# Reading an antibody interface with a bacterial HMA domain

The target is a bacterial HMA domain-containing protein: MADQKVTLKVENMSCGHCSGMVQRTLEGIDGLKDISVDLEGKKAVFSADPSLAQTAADAVTDAGYPASVA

The starting binder is an antibody Fv: VH: EVQLVESGGGLVQPGGSLRLSCAASGFPIKYRAIHWVRQAPGKGLEWVAGIFLLLGETYYADSVKGRFTISADTSKNTAYLQMNSLRAEDTAVYYCARGNATPPRGLGYWGQGTLVTVSS VL: DIQMTQSPSSLSASVGDRVTITCRASQFVSTYFLAWYQQKPGKAPKLLIYGASNLQSGVPSRFSGSGSGTDFTLTISSLQPEDFATYYCQQHQSYPWTFGQGTKVEIK

The two are predicted to dock like this:
């Protein structure tokens, strides 16, 4: 399927270090592009095949930042 | 379907070494944290070690630091626990485990366990 | 490190009884990171409750979890024969991850 905009709702992000960890986690996943983490908005946005949305949410959660597909 | 299968347990003398394997299927271990949890006979659960490859992180319980090393081979989709300088108190069933799906969930997937016996 | 202390260590109960198990953390634990497990002899632990109060898929509704901060509770509203097992709480907020010592539920 073509890449789509994916948004994750992300909890437990309290500072720039936290959003940086989320960014680095997402950067490790093949096929994610245009990654943006919004600390104030408690979300992360990227382009990917929709089949990777849950994979990304699970990885961010394993990093310590509870995440779900919005 | 997600599966975790441990192997490599057995009988070993104090001071010896063993390497446990946790073969994963149904997901790439590259993207998920993998944990080892052990249980001595008749005792409770003790978290031992964890690895999260995306951040290059490994973590250990104080009881095993310096003696155990957790690692993973993504080409084999397998995690490992290298156990050195084994002691009688390391006798346990060793489980590998993975977190469940989002939202944050505890350890939802467990292997069957592999027994390590440390005895003369 | 966060120590998790369960109470009681064991209990005997009859089918149909209401059973309550408590878990106290030595420090604040966010509900996101509090889980309960059931373990039967010779088997791997099974996740029952995640996020302090949410039932894992396939877990009967007689199980419930509650609490926040440092005090958490697992309740079985009407004990069934298949519920005789050992129960563990666990925090996965900070390393090292820690389990409570377990509560063995036995038939009276």
């Amino acid at each position: 399927m073509a890449d789509q905009k994916v948004t994750l709702k992300v909890e437990n992000m309290s500072c720039g270090h936290c959003s940086g960890m989320v960014q680095r986690t997402l950067e490790g996943i093949d096929g994610l592009k245009d990654i943006s983490v919004d600390l104030e908005g408690k979300k992360a946005v990227f382009s990917a095949d929709p089949s990777l949305a849950q994979t990304a949410a699970d990885a961010v959660t394993d990093a310590g930042y509870p995440a779900s597909v919005a | 379907e997600v599966q975790l299968v441990e192997s490599g347990g057995g009988l070993v003398q104090p001071g010896g070494s063993l390497r446990l394997s946790c073969a994963a299927s149904g997901f790439p271990i590259k993207y998920r944290a993998i944990h080892w949890v052990r249980q001595a006979p008749g005792k409770g659960l003790e978290w031992v070690a964890g690895i999260f490859l995306l951040l290059g992180e490994t973590y250990y319980a104080d009881s095993v630091k310096g003696r155990f090393t957790i690692s993973a081979d993504t080409s084999k989709n397998t995690a490992y626990l290298q156990m050195n300088s084994l002691r009688a108190e390391d006798t346990a069933v060793y489980y590998c485990a993975r977190g469940n799906a989002t939202p944050p969930r505890g350890l939802g997937y467990w292997g069957q366990g592999t027994l390590v016996t440390v005895s003369s | 490190d966060i120590q998790m202390t369960q109470s009681p260590s064991s209990l005997s109960a009859s089918v149909g009884d209401r059973v309550t198990i408590t878990c106290r953390a030595s420090q604040f634990v966010s509900t996101y990171f509090l889980a309960w497990y059931q373990q039967k002899p010779g088997k791997a632990p099974k996740l029952l409750i995640y996020g302090a109060s949410n039932l894992q898929s396939g877990v009967p509704s007689r199980f419930s979890g509650s609490g926040s901060g440092t005090d958490f509770t697992l309740t079985i509203s009407s004990l069934q024969p298949e519920d005789f097992a050992t129960y563990y709480c666990q925090q996965h907020q900070s390393y090292p991850w820690t389990f409570g010592q377990g509560t063995k539920v036995e038939i009276k």

Binder residues carry a VH or VL label, and numbering runs sequentially along each chain instead of following an antibody scheme. All structures and binding outcomes here are computed predictions, not laboratory measurements.

The site is largely helical, with neighboring loops and a little strand. In CDR-H1, VH K30 and Y31 meet target D30, VH R32 forms salt bridges with target D58 and D62, and VH A33 rests against D62. In CDR-H2, VH F52, L54 and L55 cover a patch that includes target T25, G28, A59 and A63. VL Y32 and F33 lie against target P66.

Each mutant is compared with the parent, the best design so far.

## The heavy-chain loops

Is VH I34M bad news for binding?

Prediction: No, it is neutral news. Neither isoleucine nor methionine makes lasting contact with the target from this CDR-H1 position. The starting design remains the parent.

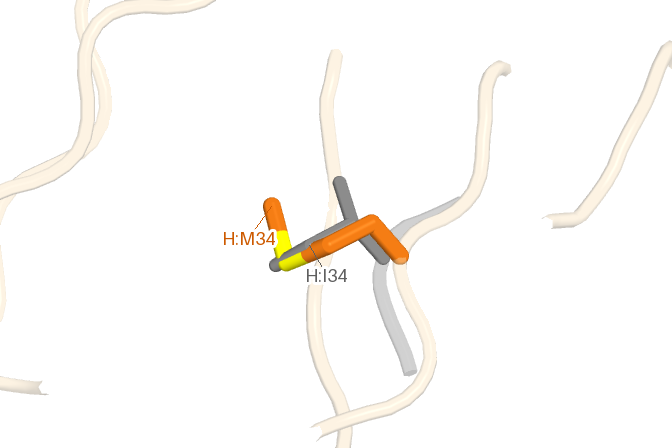
VH I34M, with the old side chain gray and the new one orange; target residues, blue in close-ups, are too distant to appear. In every panel, a dashed line is a polar contact in that particular model; the text goes by what most predictions agree on, which may be fewer bonds.

What consequence does VH A33V/N100L have for binding?

Prediction: Binding becomes stronger. VH V33 keeps alanine's backbone hydrogen bond and contact with target D62, while VH position 100, in CDR-H3, has no steady partner on the target before or after. Nearby, VH L54 gains target T25 and I29, as VH F52 leaves T25 and VH L55 leaves target A63.

The nonpolar replacements may seat the loops better, but neither can be credited alone. Both are carried forward.

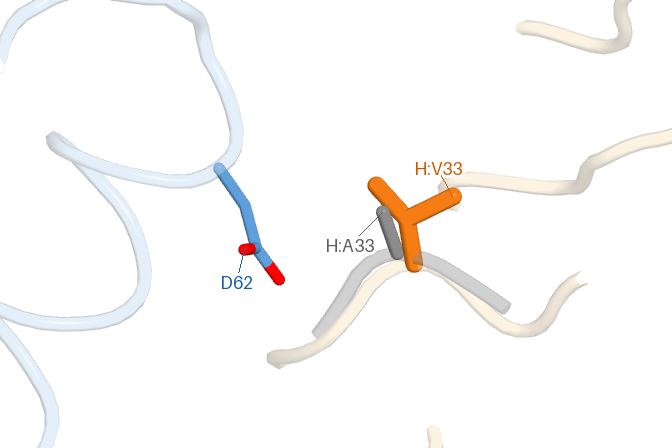
VH A33V beside target D62.

Does VH F52Y/A101L strengthen or weaken the complex?

Prediction: It weakens it greatly. VH Y52 keeps phenylalanine's contacts with target A59, D62 and A63 and adds a hydrogen bond to the A59 backbone. In CDR-H3, VH L101 only grazes target Q54 and D58, as alanine does, and VH T102 gains contact with D58. These contacts do not explain the loss, and both mutations are dropped.

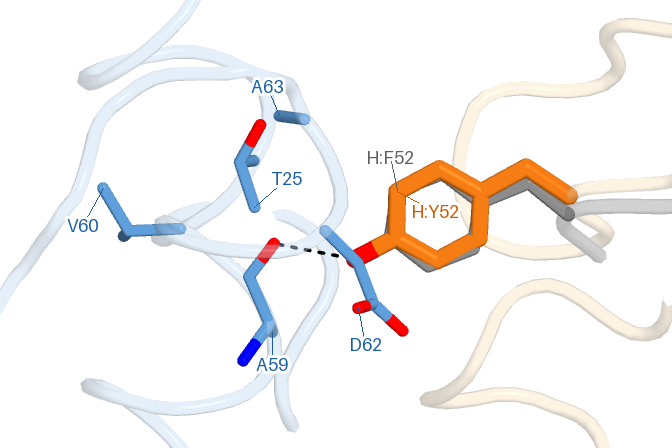
VH F52Y among target T25, A59, V60, D62 and A63.

Is VH P104Y bad news for binding?

Prediction: No, good news: binding rises. The proline lies against target T61 and P66, whereas the tyrosine merely brushes T61. Its CDR-H3 neighbors change too: VH P103 takes up target P66, VH R105 hydrogen-bonds to the backbone of target D62, and VH T102 loses its packing against target A67.

Proline restricts the backbone, so replacing it may let the whole loop settle more favorably. This mutant becomes the parent.

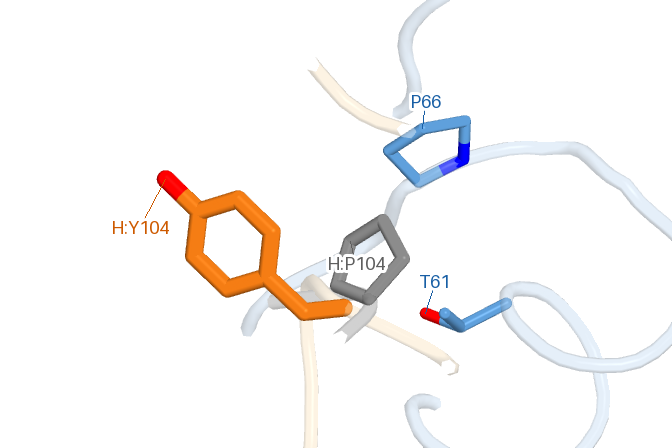
VH P104Y with target T61 and P66.

## CDR-L1 and the heavy-chain contacts at target D30 and D62

What does VL Y32F do to binding?

Prediction: Binding is essentially unchanged. Either ring in this CDR-L1 position sits against target E11 and P66, suggesting that the hydroxyl contributes little. A hydrogen bond appears between VH T102 and target Q54 without evident benefit. The parent stays.

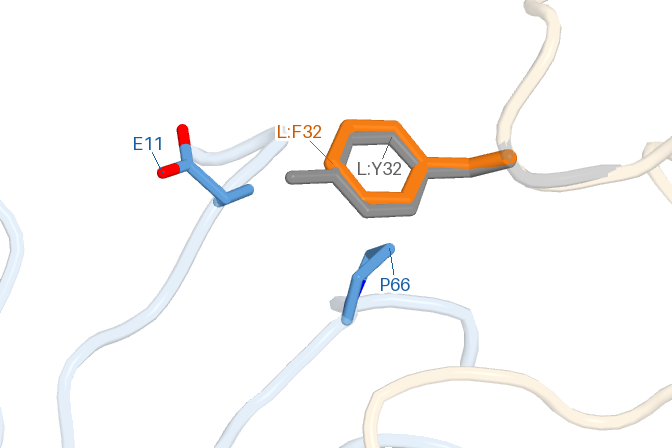
VL Y32F next to target E11 and P66.

Does VH K30N/L54G strengthen or weaken the complex?

Prediction: It weakens it severely. In the parent, VH K30 only skims target G28 and D30, while VH L54 covers target T25, G28 and I29. The mutant cannot be placed reliably on the target, so its contacts are unknown.

Glycine removes the leucine's nonpolar surface and loosens the backbone. That is a plausible cause, although VH K30N may contribute. Neither is kept.

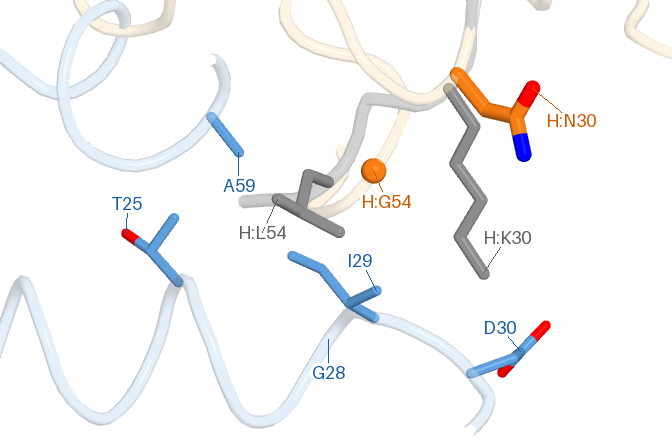
VH K30N/L54G overlaid on the parent's pose, with target T25, G28, I29, D30 and A59.

Is VH V33N bad news for binding?

Prediction: Yes, binding suffers badly. Asparagine preserves valine's backbone hydrogen bond and contact with target D62 and adds a bond to that residue's backbone, while VH F52 regains target T25. The contacts alone do not account for the drop. Perhaps taking a polar amide out of water costs more here than the new bond repays. Valine stays.

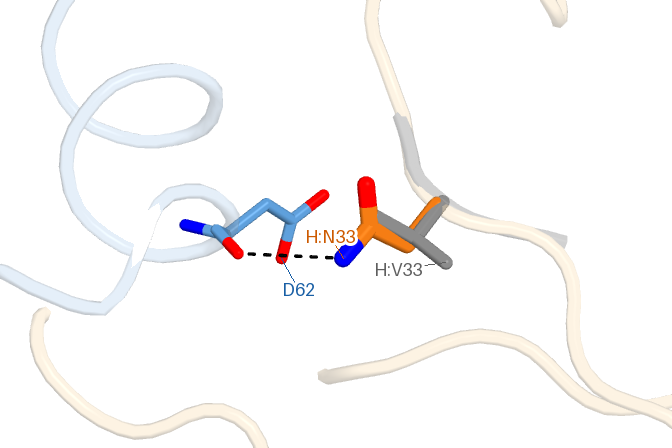
VH V33N beside target D62.

What consequence does VH F52Y/VL Y32F have for binding?

Prediction: None to speak of. VH Y52 again holds target A59, D62 and A63 and bonds to the A59 backbone. VL F32 retains target E11 and P66, and VL F33 picks up target N12. The parent is unchanged.

Tyrosine is thus tolerated at VH position 52 in this setting. The predicted loss with VH F52Y/A101L may stem from the leucine, the combination or the different parent.

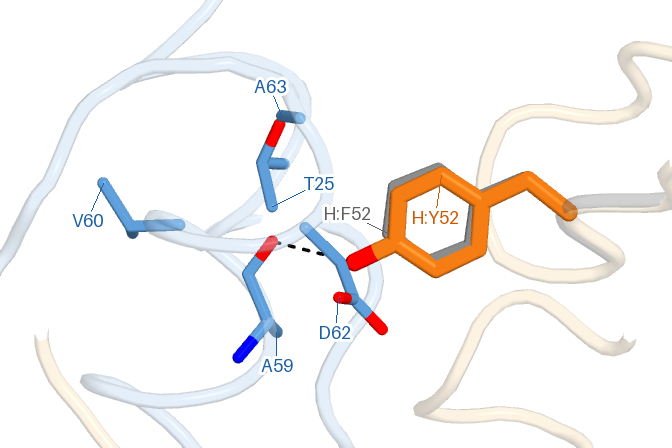
VH F52Y with target T25, A59, V60, D62 and A63.

## CDR-H3 near target Q54 and D58

Does VH A101Y strengthen or weaken the complex?

Prediction: It does neither. Tyrosine, like alanine, makes only glancing contact with target Q54 and D58, and it is not adopted. Since so large a ring is accepted, bulk alone at VH position 101 seems a poor explanation for the VH F52Y/A101L result.

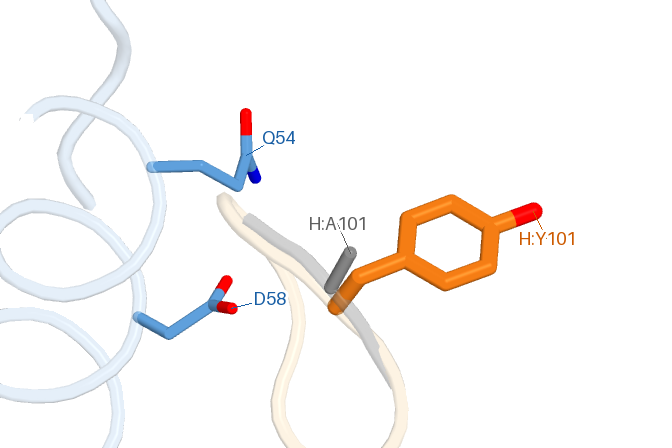
VH A101Y near target Q54 and D58.

Is VH T102N bad news for binding?

Prediction: No, binding holds about level. The threonine nestles against target A57 and D58, bonds through its backbone to D58, and bonds to the backbone of target A67. Asparagine has only faint contact with target D58 and T61.

The contacts do not explain why this costs so little, a reminder that a well-connected residue may still be replaceable. The parent keeps threonine.

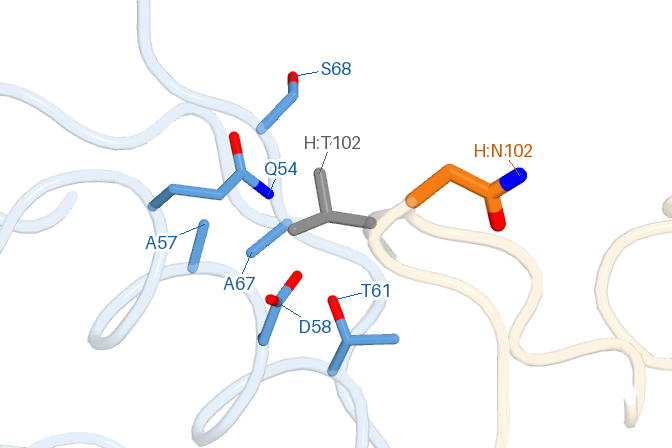
VH T102N among target Q54, A57, D58, T61, A67 and S68.

## CDR-H2 and the helix around target T25

How does VH L54V/VL Y32F affect binding?

Prediction: Binding stays about the same. The shorter valine retains target T25 but gives up G28 and I29, while VL F32 still meets target E11 and P66. Elsewhere, VH T102 bonds to target Q54 and VL F33 reaches target G64. A smaller nonpolar side chain seems adequate in this pairing, but neither mutation is carried forward.

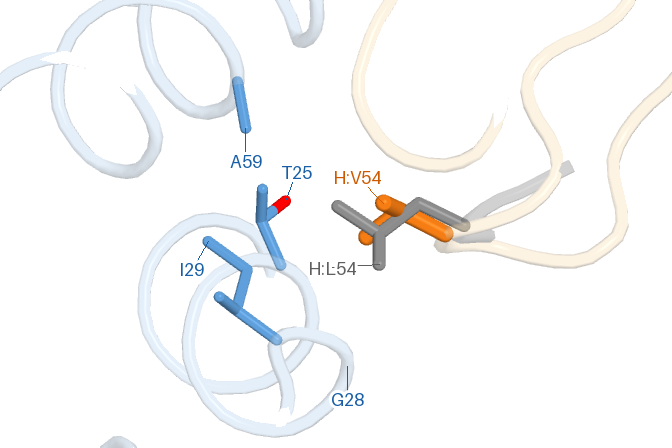
VH L54V with target T25, G28, I29 and A59.

Does VH E57Q/A101Y strengthen or weaken the complex?

Prediction: Neither, to any clear degree. VH E57 lightly touches target M21 and R24, and glutamine keeps only the touch on M21. VH Y101 brushes target D58 but no longer Q54. Any attraction between the glutamate and target R24 appears to matter little at this fringe of the site. The parent stands.

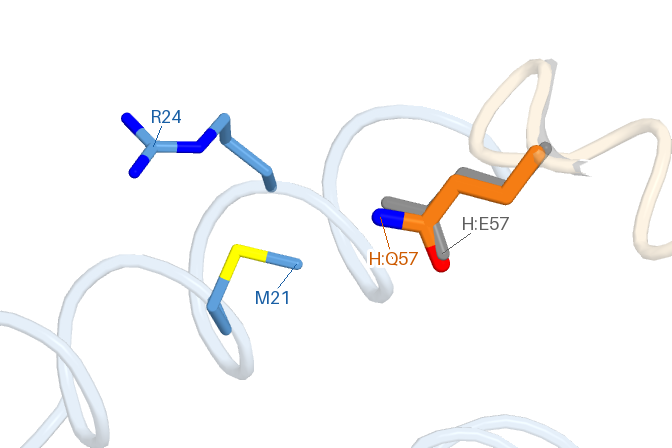
VH E57Q near target M21 and R24.

Is VH L55D bad news for binding?

Prediction: Yes, binding falls sharply. The leucine lies along target R24 and T25, whereas the aspartate mutant has no trustworthy modelled placement. An acid beside an arginine can look attractive, but arginine also has a nonpolar stem. The leucine probably supplies greasy packing that a short, charged side chain cannot, and it is retained.

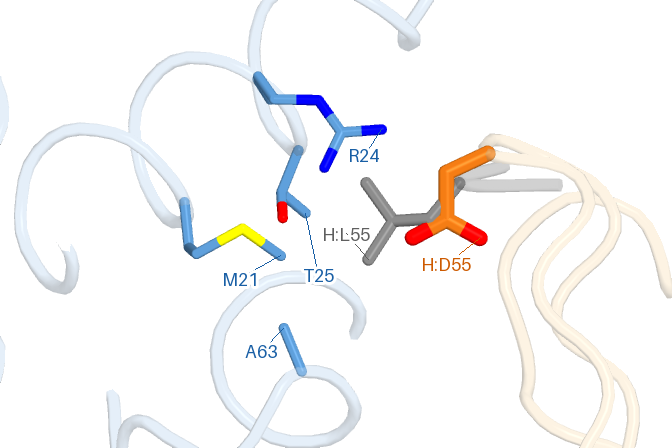
VH L55D overlaid on the parent's pose, with target M21, R24, T25 and A63.

What consequence does VH L54V have on its own?

Prediction: Binding is much as before. Valine again keeps target T25 and loses G28 and I29, while VH F52 gains T25 and VL F33 gains target G64. Tolerance of valine therefore does not depend on VL Y32F. The parent keeps leucine.

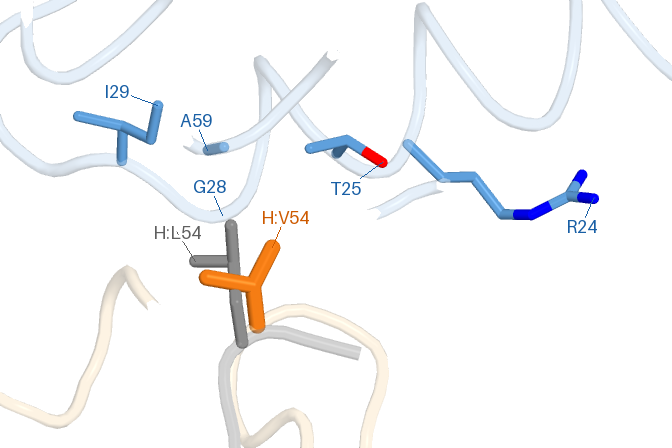
VH L54V among target R24, T25, G28, I29 and A59.

Does VH L54R/R105I strengthen or weaken the complex?

Prediction: It weakens it greatly. VH R54 leaves target T25 and I29, stays against G28, bonds to the G28 backbone and forms a salt bridge with target D30. VH Y31 also gains a bond to D30, and VH F52 reaches T25. In CDR-H3, VH I105 still touches target T61 and D62 but lacks arginine's bond to the D62 backbone.

The new polar contacts may fail to repay the lost nonpolar packing, the lost hydrogen bond or both. The two mutations cannot be separated here, and both are dropped.

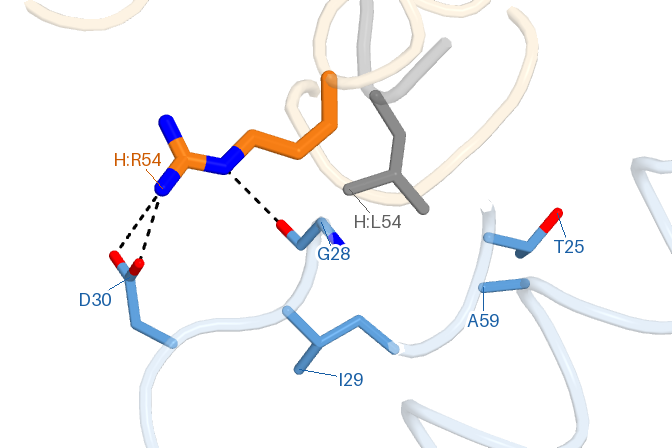
VH L54R with target T25, G28, I29, D30 and A59.

## CDR-H1 and CDR-H3 around target D62

Is VH V33K bad news for binding?

Prediction: Yes, binding suffers heavily. Lysine keeps valine's contacts with target D62 and adds a bond to its backbone, but forms no salt bridge despite the opposite charges. VH L55 also loses target T25. As with asparagine, a polar group may be poorly accommodated here, so valine stays.

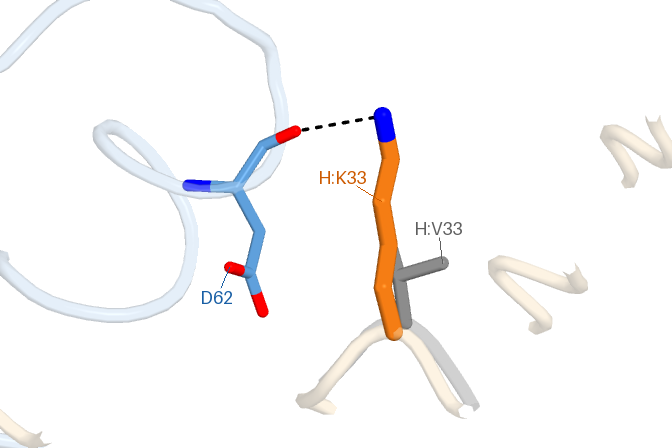
VH V33K beside target D62.

What consequence does VH V33A/Y104P have for binding?

Prediction: Binding becomes much weaker. VH A33 maintains the contacts with target D62, and VH P104 returns to target T61 and P66. However, VH R105 loses both T61 and its bond to the D62 backbone. VH L54 yields target T25 to VH F52, and VH L55 regains target A63.

This mutant differs from the start only by VH N100L, so that mutation alone does not reproduce the parent's predicted advantage. The reversions are discarded.

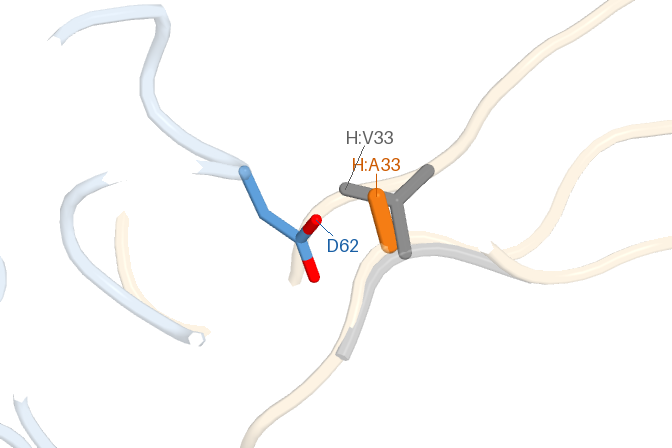
VH V33A beside target D62.

## The whole interface

The best design carries VH A33V/N100L/P104Y. It is predicted to bind far better than the start, with a confidently modelled interface.

Its sequence is: VH: EVQLVESGGGLVQPGGSLRLSCAASGFPIKYRVIHWVRQAPGKGLEWVAGIFLLLGETYYADSVKGRFTISADTSKNTAYLQMNSLRAEDTAVYYCARGLATPYRGLGYWGQGTLVTVSS VL: DIQMTQSPSSLSASVGDRVTITCRASQFVSTYFLAWYQQKPGKAPKLLIYGASNLQSGVPSRFSGSGSGTDFTLTISSLQPEDFATYYCQQHQSYPWTFGQGTKVEIK

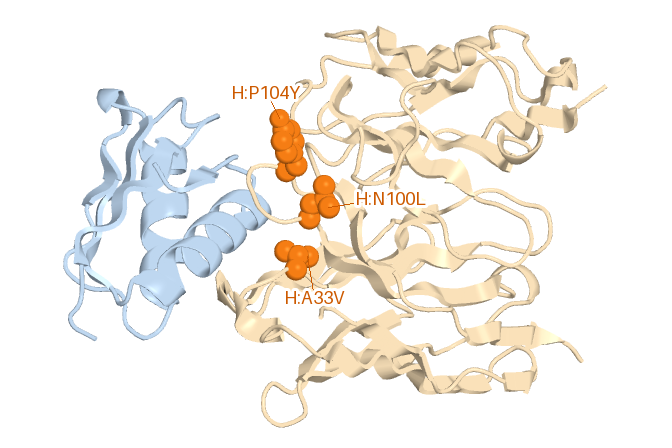
The final complex, with the target pale blue, the binder pale orange and the side chains of VH A33V/N100L/P104Y as orange spheres.

The predictions favor a binder that surrounds target D62. VH R32 pairs with target D58 and D62, although no mutant tests it. VH position 33 bonds through its backbone and appears to suit a compact nonpolar side chain such as valine. VH position 52 supplies an aromatic ring, with no clear gain from a hydroxyl.

Along target R24 to I29, the predictions favor nonpolar side chains: leucine or valine at VH position 54 and leucine at 55. In CDR-H3, they prefer tyrosine to proline at VH position 104, apparently because VH P103 can then meet target P66 and VH R105 can bond to target D62. Either tyrosine or phenylalanine serves at VL position 32, against target E11 and P66.

The predictions argue against asparagine or lysine at VH position 33 and aspartate at VH position 55. They also disfavor VH K30N/L54G, F52Y/A101L and L54R/R105I, each as a pair. Overall, they favor preserving nonpolar packing and the backbone bonds around target D62 over adding polar contacts at their expense.